User: The target is the bacterial transcriptional regulator MraZ.

Target sequence: MFLGEYSHTLDSKGRLTIPAKFRDQLAPGLVVTRSPLDRCLLVMPRAKWDEVAEKISALPLADPRSALLRRAIFSAAEDFKPDKQGRILISQRLRDYAQIETEIVIAGVNTFLELWNPDNWSEKVLQQLESGDIDADLFAALQV

Starting binder: SMSPEEKAARRAELEKKLAELKQERSEIFQFLGKFPDDEGAQRKSRIVLLKILITYLQIKALDQ

Modelled complex:
């Protein structure tokens, strides 16, 4: 379970120190990839990654939409086990996609984490507040 | 209602505030690079990010 907002800065080698409260959930292994929806990165525990990867791989091979999704998610994906200090190296390719230099906002989205450029995070939150874009029909379908 | 000159002056004031907040943000993030689990600094970061958001909303309001 990943909740809350945390701020970090990559070290001189491009390593992210995972917040201490998330380390036990990520210690067995994790996958970092690019988001298909936003200019941010997704950090998934290996078990969550396996679930998502299975669902994406089950999509019809010939569907152009599934080809785009597979390419967006799988071709940039990198797997890690954090080092003894809870650090992972984020590749330059992934940092370029998310427009991350050194500063990162880590957002917990329950089953995985998102990594954001701080300016892009502020703009995303602003857009959501202005549009009111939580889909009321989707929320009602969850029966909560 | 605000004149174009009054809106321009208010926008310049808010953009200066935004730049100062982004400098404060950078200093907090630099500290968190060394001490990423410091809870006090994480709270300060959330506060400065909120202040930046509010400042964006104030700038946006001038265009309405």
């Amino acid at each position: 379970m990943f909740l809350g907002e945390y701020s970090h800065t990559l070290d001189s080698k491009g390593r992210l120190t995972i917040p201490a409260k998330f380390r036990d959930q990520l210690a067995p292994g994790l996958v970092v990839t690019r988001s298909p929806l936003d200019r941010c990165l997704l950090v998934m525990p290996r078990a969550k990654w396996d679930e998502v990867a299975e669902k994406i791989s089950a999509l019809p091979l010939a569907d152009p939409r599934s080809a785009l999704l597979r390419r967006a998610i799988f071709s940039a994906a990198e797997d890690f086990k954090p080092d003894k200090q809870g650090r992972i190296l984020i590749s330059q390719r992934l940092r370029d996609y998310a427009q991350i230099e050194t500063e990162i906002v880590i957002a917990g989205v329950n089953t995985f984490l998102e990594l954001w450029n701080p300016d892009n995070w502020s703009e995303k939150v602003l857009q959501q507040l202005e549009s009111g874009d939580i889909d009321a029909d989707l929320f009602a379908a969850l029966q909560v | 209602s605000m004149s174009p000159e009054e809106k321009a002056a208010r926008r310049a004031e808010l953009e200066k505030k935004l730049a100062e907040l982004k400098q404060e943000r950078s200093e907090i993030f630099q500290f968190l690079g060394k001490f990423p689990d410091d809870e006090g600094a994480q709270r300060k970061s959330r506060i400065v990010l909120l202040k930046i958001l509010i400042t964006y909303l104030q700038i946006k309001a001038l265009d309405q």

Nothing here is measured: every structure and every effect on binding is a model's prediction.

The first round gives the binder methionine in place of Phe29, serine in place of Gly33 and phenylalanine in place of Gln42. On the target, Phe29 packs against Ser7, Glu103, Ile104, Val105 and Pro118, Gly33 grazes Thr9, and Gln42 touches Tyr6 and hydrogen-bonds to Ser7's backbone. Is predicted binding up, down or flat?

Advisor: Far down, with no reliable placement on the target. Phenylalanine cannot make Gln42's side-chain hydrogen bond, but any of the three replacements could be responsible.

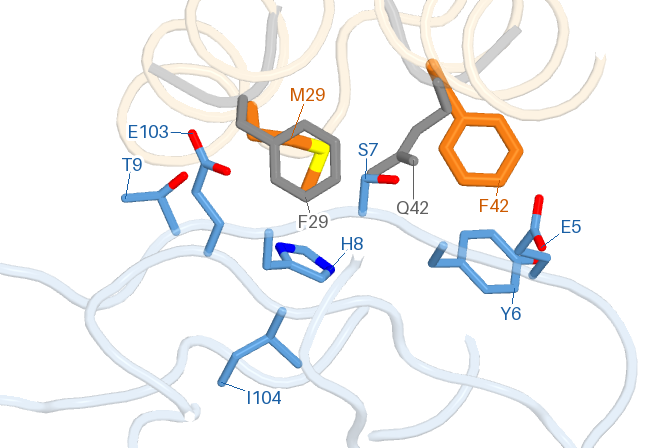
Methionine at 29 and phenylalanine at 42 overlaid on the earlier pose near target Tyr6, Ser7 and Glu103, with old side chains gray, new ones orange and target residues blue. Throughout, dashed lines are the polar contacts of just the one model drawn; the description keeps to bonds found in a majority of the models.

User: Next come histidine in place of Phe29, histidine in place of Arg46 and tryptophan in place of Leu53. Arg46 hydrogen-bonds to the target's Glu5 backbone, and Leu53 meets its Val125, Leu126 and Leu129. True or false: this variant is predicted to outperform the running best.

Advisor: False, it should underperform badly, and its position is uncertain. Histidine may lack arginine's reach, or tryptophan may crowd the target's helix.

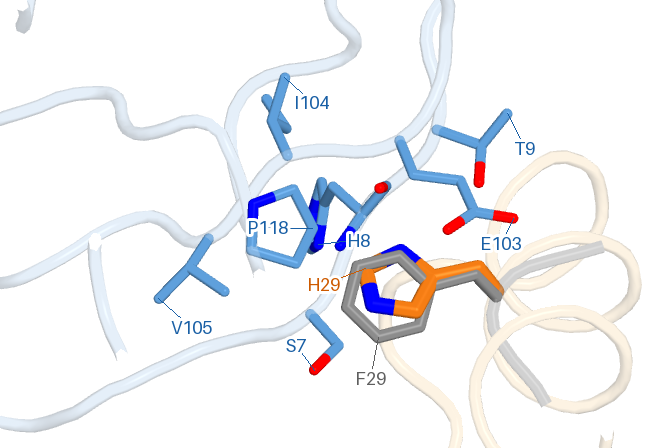
Histidine at 29 beside target Ser7, Val105 and Pro118.

User: Take arginine in place of Lys22, which forms a salt bridge with target Asp119, and asparagine in place of Gln42. Does that do anything to modelled binding?

Advisor: Yes, it weakens it greatly, and no dependable complex emerges. Both replacements preserve chemistry but change length, so reach may matter at one or both positions.

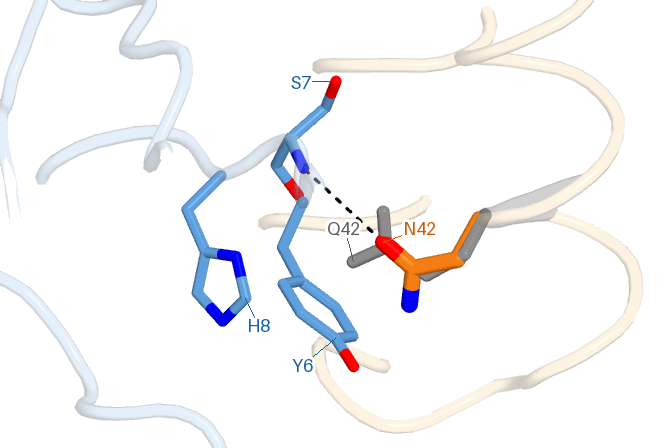
Asparagine at 42 near target Tyr6, Ser7 and His8.

User: Does aspartate in place of Gly33, with glutamate in place of Gln42, strengthen predicted binding along the target's Tyr6 to Thr9 strand?

Advisor: No, it gets much weaker, with no clear docking position. Both add negative charge facing an already acidic surface, and glutamate cannot donate a hydrogen bond as glutamine does.

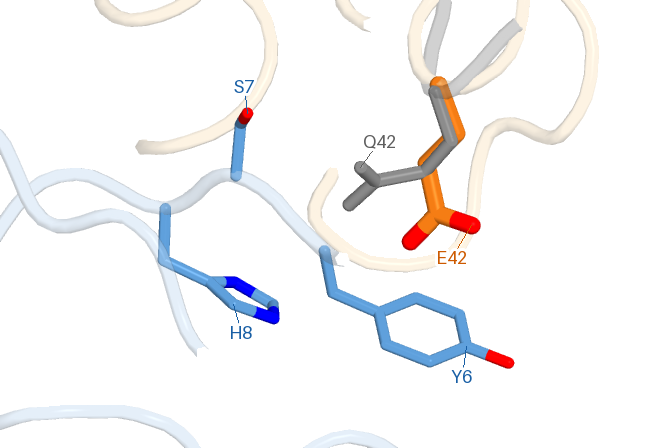
Glutamate at 42 overlaid on the earlier pose near target Tyr6 and Ser7.

User: Now glutamine in place of Leu32, which rests against target Ser7. Up, down or flat?

Advisor: Sharply down in the prediction. Glutamine still touches Ser7, so the contacts don't explain it. Perhaps a nonpolar side chain better shields the interface or supports the binder's first helix.

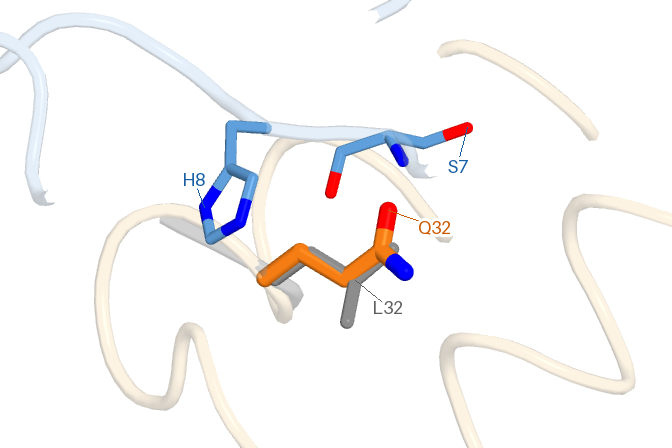
Glutamine at 32 beside target Ser7 and His8.

User: Binder Arg25 lies against the target's Pro118 and forms a salt bridge with its Asp119. True or false: phenylalanine in place of Arg25 should outperform the running best.

Advisor: False, it is predicted to fall far short, with no trustworthy arrangement. A ring could cover proline but cannot pair with aspartate, so the lost charge is a likely cause.

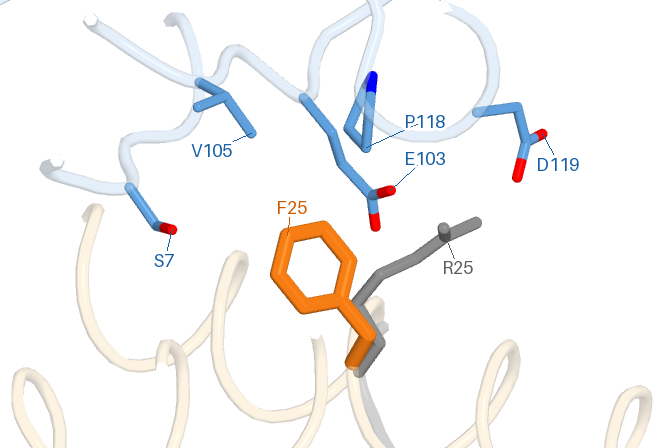
Phenylalanine at 25 overlaid on the earlier pose near target Pro118 and Asp119.

User: What about aspartate in place of Ser26 and asparagine in place of Arg46? The old residues hydrogen-bond to target Glu103 and the Glu5 backbone, respectively. Any predicted effect?

Advisor: Yes, a large weakening, and the binder finds no definite site. Aspartate might repel Glu103, while asparagine may be too short to reach Glu5.

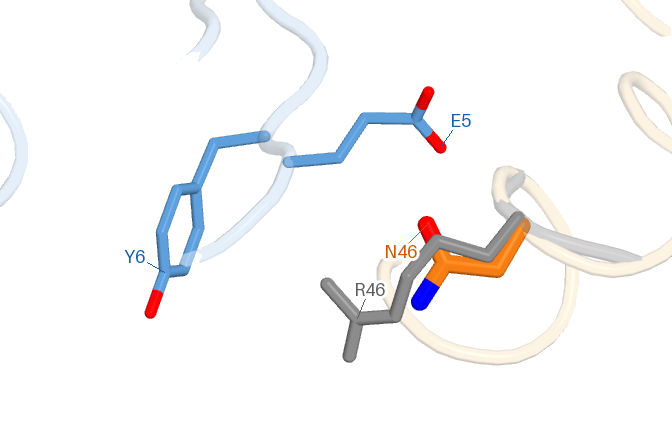
Asparagine at 46 overlaid on the earlier pose near target Glu5 and Tyr6.

User: Does asparagine in place of Phe29, with tyrosine in place of Arg46, strengthen modelled binding? These positions cover the target's Val105 and Pro118 patch and its Glu5 backbone.

Advisor: No, it becomes far weaker, and the placement is unreliable. Asparagine offers little nonpolar surface and tyrosine removes a positive charge; either could matter.

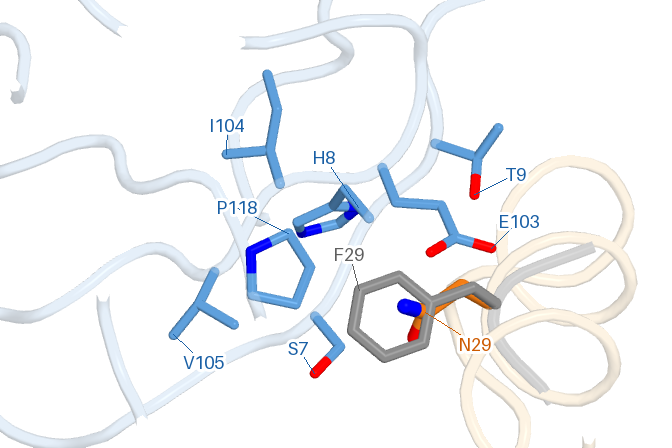
Asparagine at 29 overlaid on the earlier pose near target Val105 and Pro118.

User: This round pairs asparagine in place of Phe29 with methionine in place of Asp37, a loop residue that hydrogen-bonds to the target's Ala20 backbone and pairs with its Arg23. Up, down or flat?

Advisor: Predicted binding is far down, again without a credible complex. The recurring asparagine is a suspect, though methionine also gives up the loop's salt bridge. The starting design remains the running best.

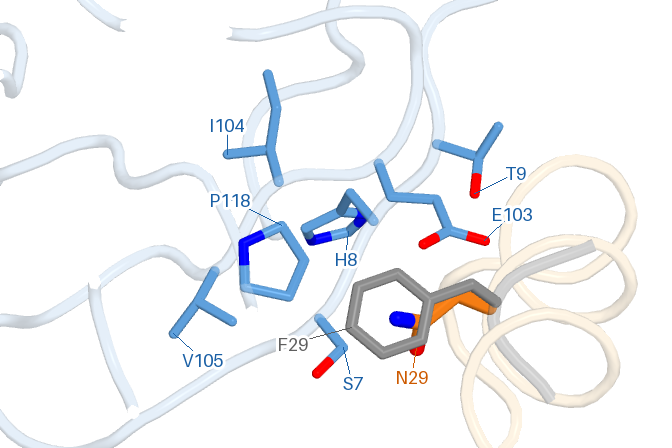
Asparagine at 29 overlaid on the earlier pose near target Ser7, Glu103 and Pro118.

User: In the binder's second helix, Leu57 packs against target Leu126. True or false: alanine in place of Leu57 is predicted to outperform the running best.

Advisor: True, and it becomes the running best. Alanine still touches Leu126. Binder Tyr56 leaves Leu126 to meet target Glu123 and hydrogen-bond to Asp119, and binder Lys60 gains a salt bridge with Glu130. The binder's Ser26 hydrogen bond and Leu53's contact with target Leu129 disappear. The smaller side chain probably lets the helix settle differently.

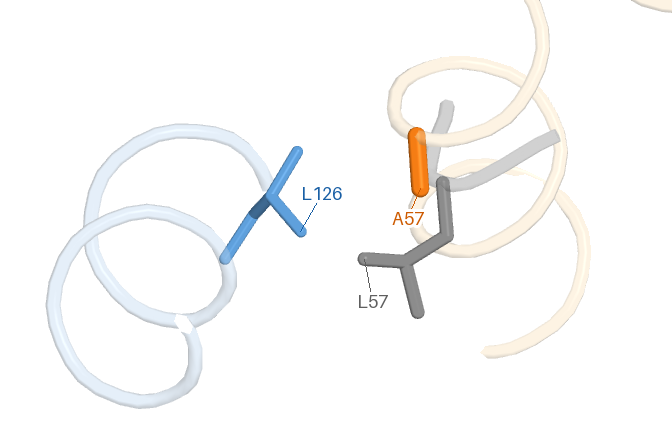
Alanine at 57 beside target Leu126.

User: On that design, take alanine in place of Leu53 and methionine in place of Tyr56. Leu53 touches target Val125 and Leu126; Tyr56 touches Ser122 and Glu123, besides bonding to Asp119. Does modelled binding change?

Advisor: Yes, it strengthens, and both replacements carry forward. Ala53 meets target Ser122 and Val125, while Met56 keeps the packing without the hydrogen bond. Binder Leu49 now reaches the target's Val105 and makes a backbone hydrogen bond with Ser122, though the loop loses some contact. Less bulk may let the helices approach, but neither replacement can be credited alone.

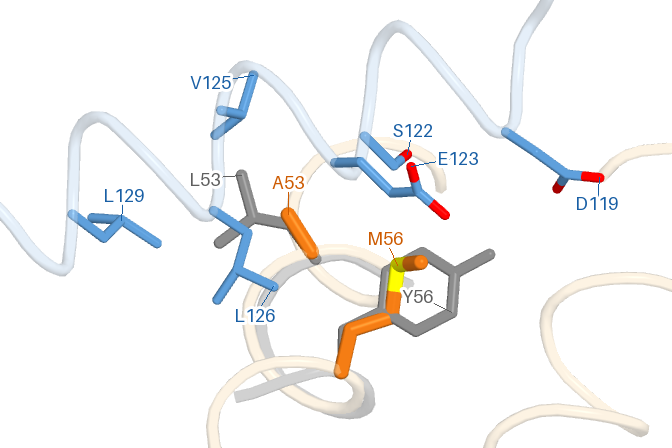
Alanine at 53 and methionine at 56 near target Ser122, Glu123 and Val125.

User: Next are histidine in place of Gln42, tyrosine in place of Ser45 and arginine in place of Met56. The first two old residues hydrogen-bond to target Ser7, and Met56 lies on Ser122 and Glu123. Does predicted binding strengthen?

Advisor: No, it drops steeply, leaving the binder's position unresolved. Tyrosine may not fit where serine sat, although the other replacements could contribute.

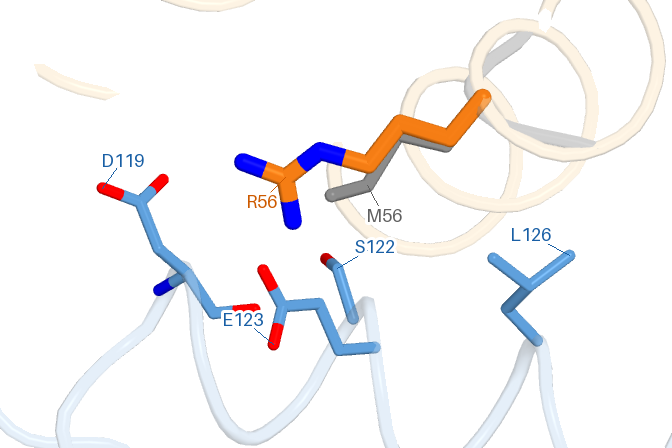
Arginine at 56 overlaid on the earlier pose near target Ser122 and Glu123.

User: Consider isoleucine in place of Phe29, alanine in place of Ser45 and tyrosine in place of Met56. Phe29 spans the target's strands and Pro118, with a backbone hydrogen bond to Thr9; the other two sit as before. Up, down or flat?

Advisor: Up in the prediction, making this the running best. Ile29 keeps only target Ser7, Glu103 and Pro118, Ala45 just brushes Ser7, and Tyr56 lies on Ser122 and Glu123. Binder Ser26 and Gln30 now hydrogen-bond to Glu103, and Leu49 reaches Pro118, while Asp37's hydrogen bond and Lys60's salt bridge go. Compact nonpolar side chains may seat the binder better, but the three effects cannot be separated.

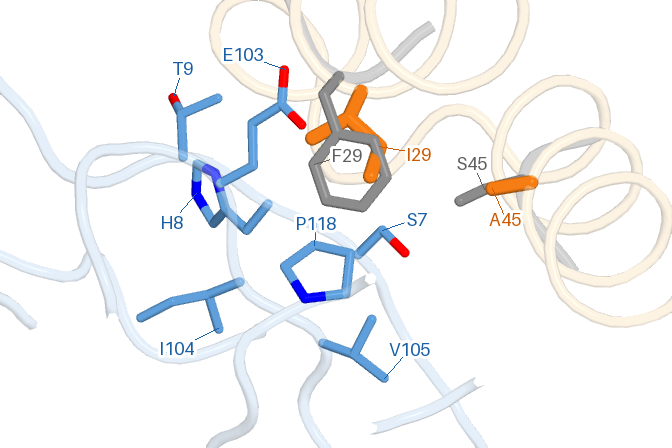
Isoleucine at 29 and alanine at 45 near target Ser7, Glu103 and Pro118.

User: Binder Ala53 now touches target Ser122, Leu126 and Gln127, with Tyr56 alongside. True or false: arginine in place of Ala53, plus asparagine in place of Tyr56, should outperform the running best.

Advisor: False, it is predicted to do far worse. Arg53 meets target Ser122 and Val125, but Asn56 only skims the helix. Despite new contacts elsewhere, binder Ile29 and Leu49 both lose Pro118, and Gln30 loses Glu103. Added bulk at 53 or lost packing at 56 may shift the binder.

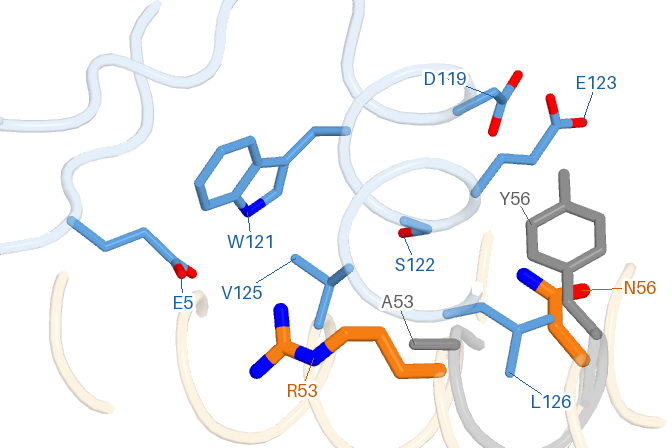
Arginine at 53 and asparagine at 56 near target Ser122, Val125 and Leu126.

User: Does isoleucine in place of Arg25, which still contacts target Pro118 and Asp119, do anything to predicted binding?

Advisor: Yes, it weakens it severely, and no convincing complex forms. Two different nonpolar residues have now each cost heavily here on their own, which points to the salt bridge.

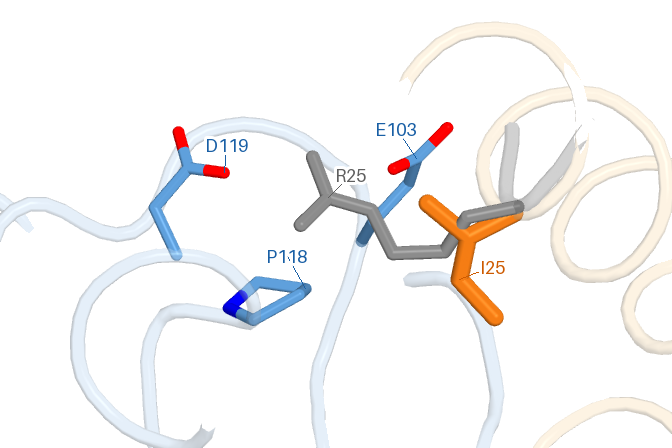
Isoleucine at 25 overlaid on the earlier pose near target Pro118 and Asp119.

User: Take phenylalanine in place of Leu49, isoleucine in place of Leu50 and glutamate in place of Tyr56. On the target, Leu49 packs against Val105, Pro118 and Trp121, Leu50 against Glu130, and Tyr56 against Ser122 and Glu123. Does modelled binding strengthen?

Advisor: No, it gets much weaker. Phe49 keeps that packing but loses the backbone hydrogen bond to target Ser122, Ile50 makes no lasting contact, and Glu56 hardly meets the helix. Binder Ile52 and Ala53 also leave Ser122. The larger ring may push the helix away, or target Glu123 may repel the glutamate.

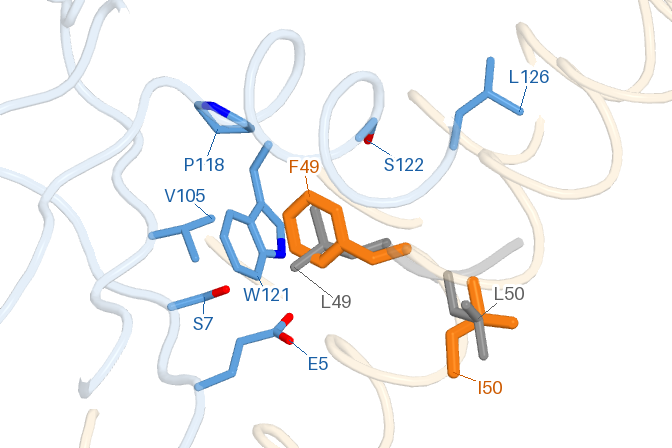
Phenylalanine at 49 and isoleucine at 50 near target Val105, Pro118 and Trp121.

User: Which design is best overall, and what does this target want?

Advisor: The best carries Ile29, Ala45, Ala53 and Ala57, with Tyr56 restored. It is predicted to bind far better than the start, through a confidently modelled interface.

Final binder: SMSPEEKAARRAELEKKLAELKQERSEIIQFLGKFPDDEGAQRKARIVLLKIAITYAQIKALDQ

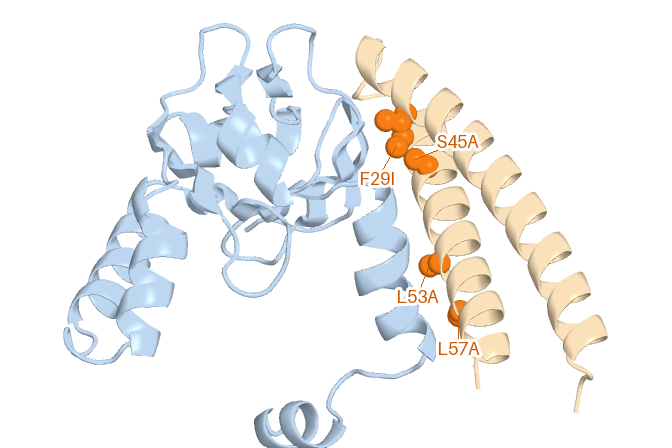
The final complex, with the target pale blue, the binder pale orange and side chains differing from the start as orange spheres.

The predictions favor positive residues facing target Asp119, especially binder Arg25, alongside Lys22. They favor nonpolar side chains at binder positions 29, 32 and 49, covering the target's Ser7, Val105, Pro118 and Trp121. Binder Ser26 and Gln30 supply hydrogen bonds to target Glu103, and Gln42 and Arg46 to the backbone of its Ser7 and Glu5.

Against the target's helix around Ser122 and Leu126, they favor alanine at binder positions 53 and 57, with tyrosine or methionine at 56. Only the alanine at 57 shows its benefit in isolation.

The clearest things to avoid are a nonpolar residue at 25 and glutamine at 32. Replacements made in combination also argue, less firmly, against polar residues at 29, bulk at 45 or 53, changes at 42 or 46, and new negative charges facing this acidic surface.